# Refining a minibinder against a DOMON-like domain

The target, from a DOMON-like domain-containing protein of Cyanobacteriota: MSIDFKLIPFGADRPIPDIEIVGKIDRCQNHLSLQYQLLGDLEKIAIPAPSDSPKRQDELWRKTCFEWFVSIPNEPQYWEFNCSPSGDWNVYHFEDYRHKMQTESTLTELPFTIDRDDDRFALSVKLNLDRLKLGDRPLDLAITAVIQNIDETVTYWALTHTGDRPDFHRRDSFILAIDQ

The starting design, a 93-residue minibinder: QSLFELFLNLLERLAASLAARLNEDEAPAVQEFFQSYRKIFRRRYEAFQRQQAEKAQEEGGDGEENESEEEAFLRRMMQRFAAQFRLVLLLLQ

In silico complex, binder last:
């Protein structure tokens, strides 16, 4: 099952860069693959440089960061995945909306690849859902990005925005139904 | 005829109507979306029905509560459909 998507920025009382964020998400049984493509005037975007030794790291969302969220229908728990252009990553588990956030220690790696040109940045990540015991579960997803401009202001991009403020953790924004 | 079956029938009619108005590049994407979403709808409705049957056995069965919860389930699925379909429309622009 494959779905193409486009992210939209949260309501703009600040400058929105002249970019598009599009992608594709695909699930085949227990394998999930997600690609982001960041297109347009990338000179206006602060993109973290590749790290010498990519690692699990907190607070990646303070800079440009690609994020996605996985939940199970009718269950309060969910996971947040952070993929930095630097190669750094993290995965968190939450028992409910922003409650009891813990590092998901059962994942010791989150491999993704980056392909970059002057006007295109692409990030591709694959996940074996069995690593989280989700391989036979229906899933509700959110796909998001934090984009830092070169002036250090930040814009928030998602499939949909459901609140008065940018809040990627709102369960009613997990609108992508992806079953096996 | 249940509310779930009425909703599926409406989705099918909407898909056919839209496909007839779209060009050959756009129509397949819309058809694939409706086909995929219909399968998801059916699977999740069947899971909802199993969950309601288990609840009724434990609580002594109140059909009125089940019908109210079914309406809420279908309303949520229709809202999710509208949100996901908007993603398809954004890509056609």
């Amino acid at each position: 099952m494959s779905i193409d998507f486009k992210l939209i920025p949260f309501g703009a009382d600040r400058p929105i860069p002249d970019i598009e964020i599009v992608g594709k998400i695909d699930r085949c049984q227990n394998h999930l693959s997600l690609q982001y493509q960041l297109l347009g005037d990338l000179e206006k975007i602060a993109i973290p440089a590749p790290s010498d030794s990519p690692k699990r790291q907190d607070e990646l969302w303070r800079k440009t960061c690609f994020e996605w969220f996985v939940s199970i229908p009718n269950e309060p728990q969910y996971w947040e995945f952070n993929c930095s252009p630097s190669g750094d990553w993290n995965v968190y588990h939450f028992e409910d909306y922003r409650h009891k956030m813990q590092t998901e220690s059962t994942l010791t790696e989150l491999p993704f690849t980056i392909d970059r040109d002057d006007d295109r940045f692409a990030l591709s990540v694959k996940l074996n859902l069995d690593r989280l015991k989700l391989g036979d579960r229906p899933l509700d997803l959110a796909i998001t990005a934090v984009i830092q401009n070169i002036d250090e202001t930040v814009t928030y991009w998602a499939l949909t925005h459901t609140g008065d403020r940018p809040d990627f953790h709102r369960r009613d924004s997990f609108i992508l139904a992806i079953d096996q | 005829q249940s509310l779930f079956e009425l909703f599926l029938n409406l989705l099918e009619r909407l898909a056919a109507s839209l496909a007839a108005r779209l060009n050959e590049d756009e129509a397949p994407a819309v058809q694939e979306f409706f086909q995929s979403y219909r399968k998801i709808f059916r699977r999740r409705y069947e899971a909802f029905q199993r969950q309601q049957a288990e609840k009724a056995q434990e609580e002594g069965g109140d059909g009125e509560e089940n019908e109210s919860e079914e309406e809420a389930f279908l309303r949520r699925m229709m809202q999710r459909f509208a949100a996901q379909f908007r993603l398809v429309l954004l890509l056609l622009q």

The site is built from target strands and nearby loops. It offers nonpolar side chains, including Met1, Phe5, Leu159 and Ile175, along with the acidic Asp140 and Asp179. The binder meets it with Ile40 and Arg44 from helix 2, and with a face of helix 3 running from Arg80 to Leu91.

All structures and binding effects here are computed, not measured. Each trial makes one or more replacements in the best design so far, called the baseline.

## Trial 1

Would R44S disrupt binding to the target?

Yes, predicted binding is severely disrupted. The binder's Arg44 forms salt bridges with target Asp140 and Asp179, donates a hydrogen bond to the Leu139 backbone and rests against Ala177. With serine, the binder has no reliable placement, probably because a short, neutral side chain cannot make those links. Arg44 stays.

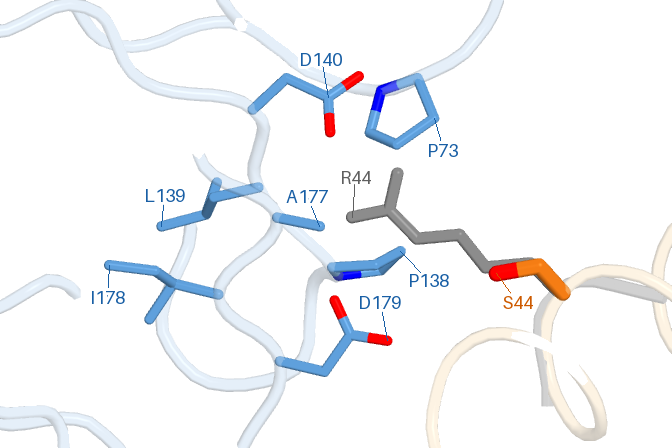
R44S overlaid on the earlier pose near target Leu139, Asp140 and Asp179, with the old side chain gray, the new one orange and target residues blue. Throughout, dashed lines are the polar contacts of just the one model drawn; the text counts only contacts that most of the models share.

## Trial 2

Is the interaction with the target likely to be reinforced by R44Y?

No, it is likely undermined badly, and the binder's position again becomes uncertain. Tyrosine is much larger than serine and can donate a hydrogen bond, but it brings no positive charge to the two target aspartates. Bulk apparently cannot stand in for arginine, and the replacement is dropped.

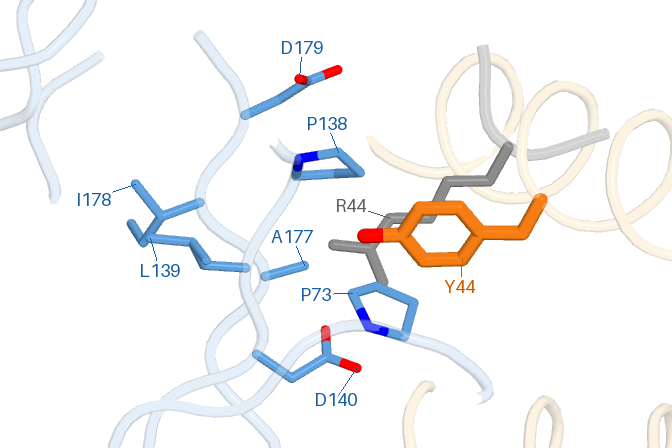
R44Y with target Leu139, Asp140, Ala177 and Asp179.

## Trial 3

What would you expect L91V to do to the strength of binding, if anything?

Probably strengthen it. At this helix 3 position, valine lies against target Asp4 and Phe5 just as leucine does, while the binder's Arg80 gains a contact with target Ile175. The smaller side chain may let the helix settle more comfortably against the strand, though the contacts do not establish that. L91V joins the baseline.

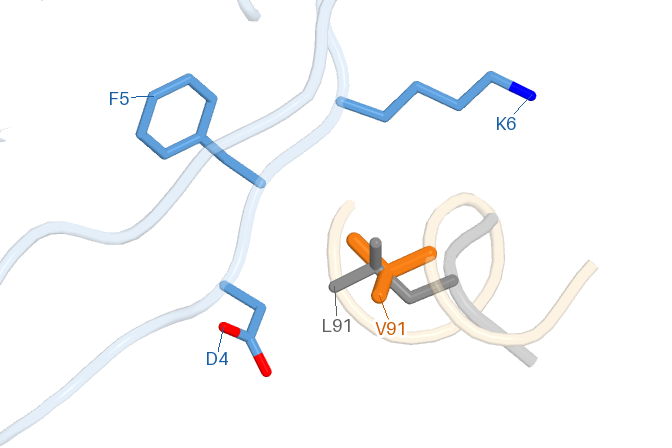
L91V with target Asp4, Phe5 and Lys6.

## Trial 4

Which bin does R44E belong in: stronger binder, weaker binder or no change?

A much weaker binder, by prediction. Glutamate puts a negative charge where the binder's arginine pairs with target Asp140 and Asp179, and no dependable bound arrangement emerges. Repulsion plausibly compounds the loss of both salt bridges and the backbone hydrogen bond. The baseline keeps its arginine.

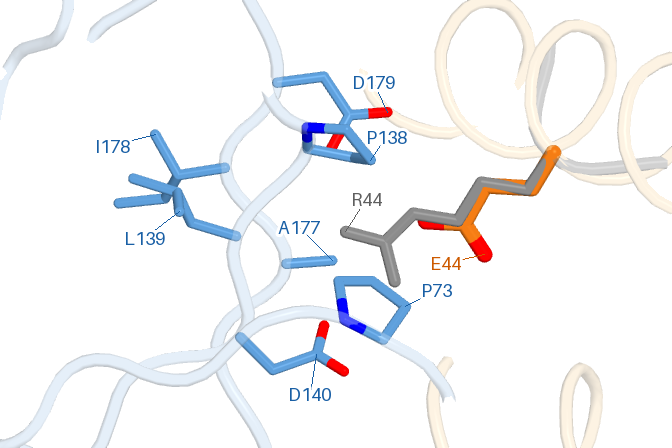
R44E overlaid on the earlier pose near target Leu139, Asp140 and Asp179.

## Trial 5

How does the L87M variant stack up against the baseline on binding?

It is predicted to come out ahead. On helix 3, Leu87 touches target Leu159 and Ile175, whereas methionine keeps Leu159 and trades Ile175 for Phe5. Its flexible, unbranched chain may reach the aromatic ring more easily, and sulfur often sits well against such rings. L87M is carried forward.

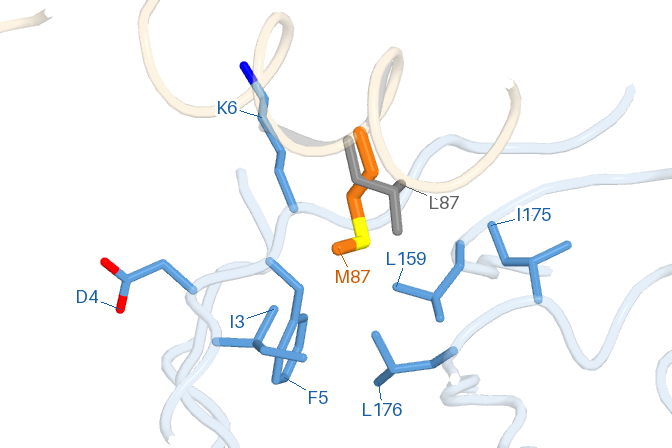
L87M with target Phe5, Leu159 and Ile175.

## Trial 6

Would A83L disrupt binding to the target?

No, modelled binding looks undisturbed. Alanine and leucine at this helix 3 position both lean on target Ile175, and the binder's Arg44 picks up a contact with target Ala177. There seems to be room for the larger side chain, but it finds no new partner. The baseline retains Ala83.

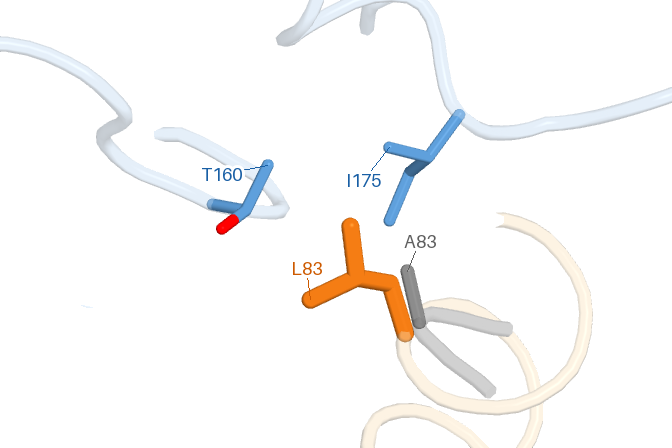
A83L with target Thr160 and Ile175.

## Trial 7

Is R80L likely to reinforce the interaction?

No, it likely undermines it by a wide margin. Arg80 on helix 3 forms a salt bridge with target Asp140. Leucine instead lies against target Ile175, and the binder sits differently on the target. This suggests that the charge pair helps set the binder's orientation in a way a nonpolar contact cannot. R80L is discarded.

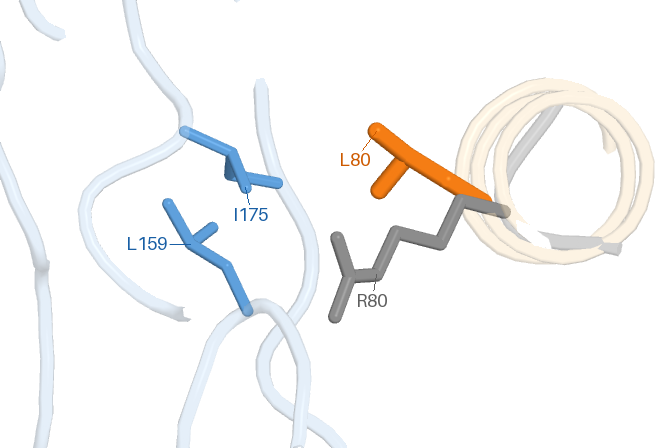
R80L near target Leu159 and Ile175, with the old binder overlaid on the new pose.

## Trial 8

What would you expect M77Y and V88Q together to do to binding strength?

Probably increase it. Both lie on helix 3, where neither Met77 nor Val88 has a lasting target contact. Tyr77 has none either, but Gln88 forms a hydrogen bond to the backbone of target Asp4. Elsewhere, binder Ile40 loses touch with target Asp179, as does binder Leu90 with target Lys6. The new bond to the strand is a plausible source of the gain, though neither replacement is tested alone. Both enter the baseline.

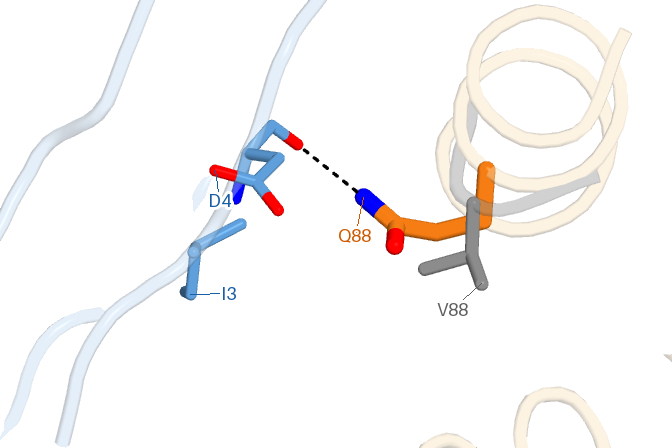
V88Q with target Ile3 and Asp4.

## Trial 9

Do R43D and Q88H together make a stronger binder, a weaker binder or no change?

A weaker binder is expected. On helix 2, Arg43 has a salt bridge to target Asp179, which the like-charged aspartate cannot keep. On helix 3, histidine gives up the bond from Gln88 to the target's Asp4 backbone. Neither new residue engages the target consistently, so either loss, or both, could be responsible. The pair is dropped.

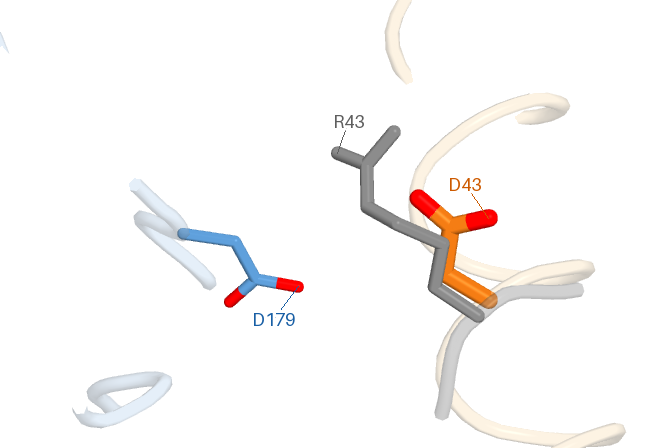
R43D with target Asp179.

## Trial 10

How does the R80K variant compare with the baseline on binding?

Roughly level in the predictions. Lysine preserves the salt bridge to target Asp140 and exchanges arginine's contact with target Ile175 for a hydrogen bond to the Phe174 backbone. Binder Ile40 also regains target Asp179. Set beside R80L, this suggests that positive charge is what counts at position 80. The baseline is unchanged.

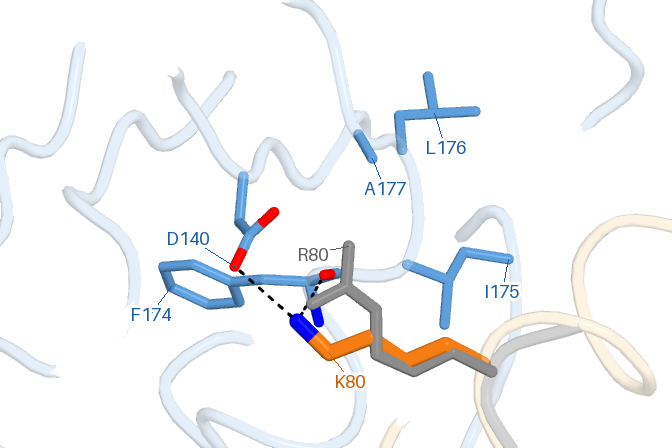
R80K with target Asp140, Phe174 and Ile175.

## Trial 11

Would Y37M, R80K and Q84L together disrupt binding?

No, they greatly enhance predicted binding. On helix 2, Tyr37 has no persistent partner, and Met37 only grazes target Met1. On helix 3, Lys80 again engages target Asp140 and the Phe174 backbone, while position 84 shifts from target Leu176 to Ile175, a natural match for nonpolar leucine.

Other contacts move too. The binder's Phe33, Ser36 and Ile40 now meet target Ile3, Met1 and Asp179, respectively, while its Met87 leaves target Leu159. Broader packing by helix 2 and a more hydrophobic helix 3 may both help. R80K alone is about neutral, so the gain seems to need at least one of the other replacements, but their shares are unknown. All three are carried forward.

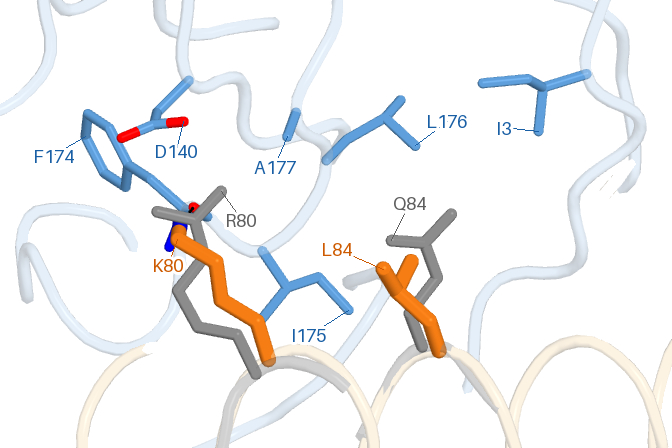
R80K and Q84L with target Asp140, Phe174, Ile175 and Leu176.

## Trial 12

Is the interaction likely to be reinforced by Q51R?

No, it is likely left as is. Gln51 on helix 2 just brushes target Asn74, whereas arginine rests against that loop residue and forms a hydrogen bond with it. The bond may do little more than repay the cost of displacing water and ordering a long side chain. Gln51 stays.

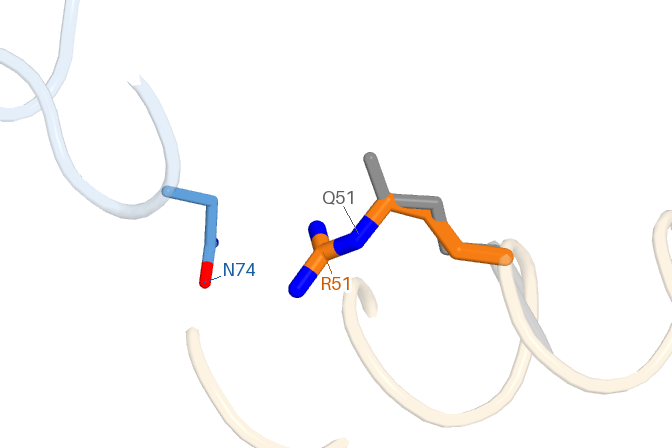
Q51R with target Asn74.

## Trial 13

What, if anything, should R44K with R76D do to binding strength?

Probably weaken it sharply. In the baseline, Arg44 lies against target Pro73 and Pro138 while holding Asp140, Asp179 and the Leu139 backbone. Arg76 on helix 3 donates a hydrogen bond to target Asn74. The variant cannot be placed with any certainty. Lysine keeps the charge but may lack the broad, branched tip needed for several partners at once, and aspartate reverses the charge at binder position 76. Their effects cannot be separated, and neither is kept.

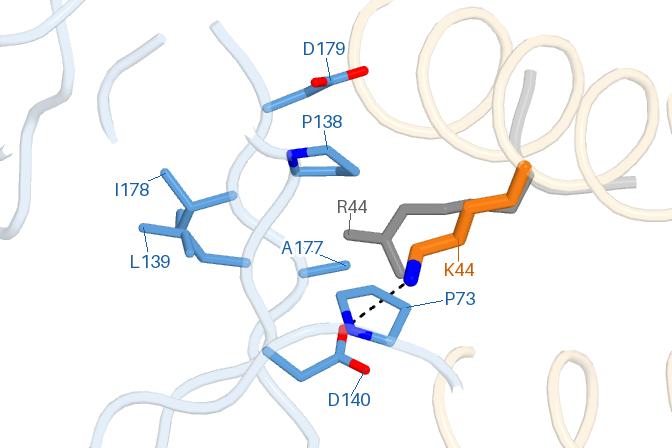
R44K with target Pro73, Pro138, Leu139, Asp140 and Asp179.

## Trial 14

Where does L10A with S68E fall: stronger binder, weaker binder or no change?

Essentially no change is predicted. Binder positions 10, on helix 1, and 68, on helix 3, make no sustained contact with the target before or after, which fits the outcome. The baseline takes neither replacement.

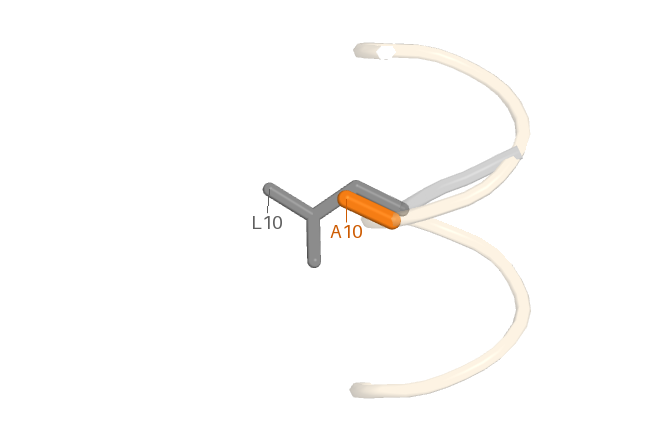
L10A, with no target residue near enough to draw.

## Trial 15

How does the A47D variant stack up against the baseline?

Its computed binding is roughly level. Although position 47 sits about one turn along helix 2 from Arg44, neither alanine nor aspartate holds a target contact there. The added charge presumably stays clear of the target's aspartates. Ala47 remains.

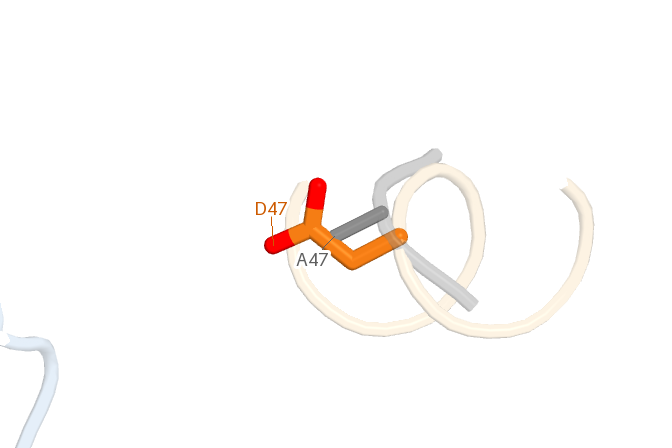
A47D, with no target residue near enough to draw.

## Which design comes out best?

The design from trial 11 does, with predicted binding far better than the start. It carries Y37M, M77Y, R80K, Q84L, L87M, V88Q and L91V.

Its sequence: QSLFELFLNLLERLAASLAARLNEDEAPAVQEFFQSMRKIFRRRYEAFQRQQAEKAQEEGGDGEENESEEEAFLRRYMQKFAALFRMQLLVLQ

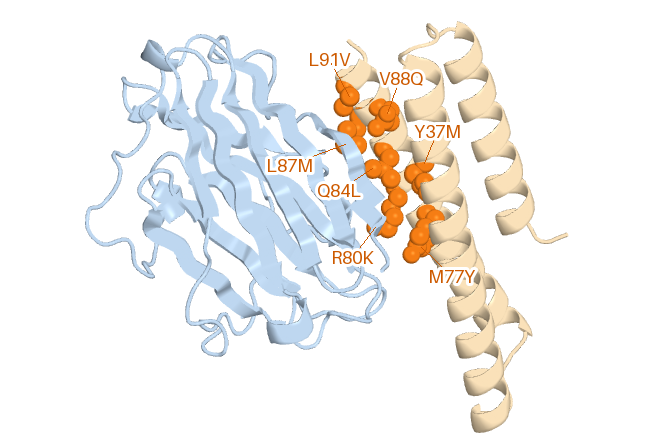
The final complex, with the target pale blue, the binder pale orange and side chains that differ from the start as orange spheres.

## What does this target want from a binder?

The predictions favor positive charge facing target Asp140 and Asp179. Arginine at binder position 44 reaches both, along with the target's Leu139 backbone, and every variant without it fares far worse, although lysine is tried only alongside another replacement. Binder position 80 accepts either arginine or lysine.

They also favor nonpolar side chains along the binder's contact face: Ile40 against target Met1 and Ala177, Ala83 and Leu84 against target Ile175, and Met87 and Val91 against target Phe5. Fit seems to matter more than size, since valine outdoes leucine at 91 and leucine adds nothing at 83. The binder's Met37, Tyr77, Leu84 and Gln88 have support only in combinations, and the Gln88 hydrogen bond is not among the final contacts.

The predictions argue against serine, tyrosine or glutamate at binder position 44, against leucine at 80, and against pairing R43D with Q88H or R44K with R76D. They show little reward for an extra hydrogen bond from position 51, and favor keeping the salt bridges intact while adjusting the packing around them.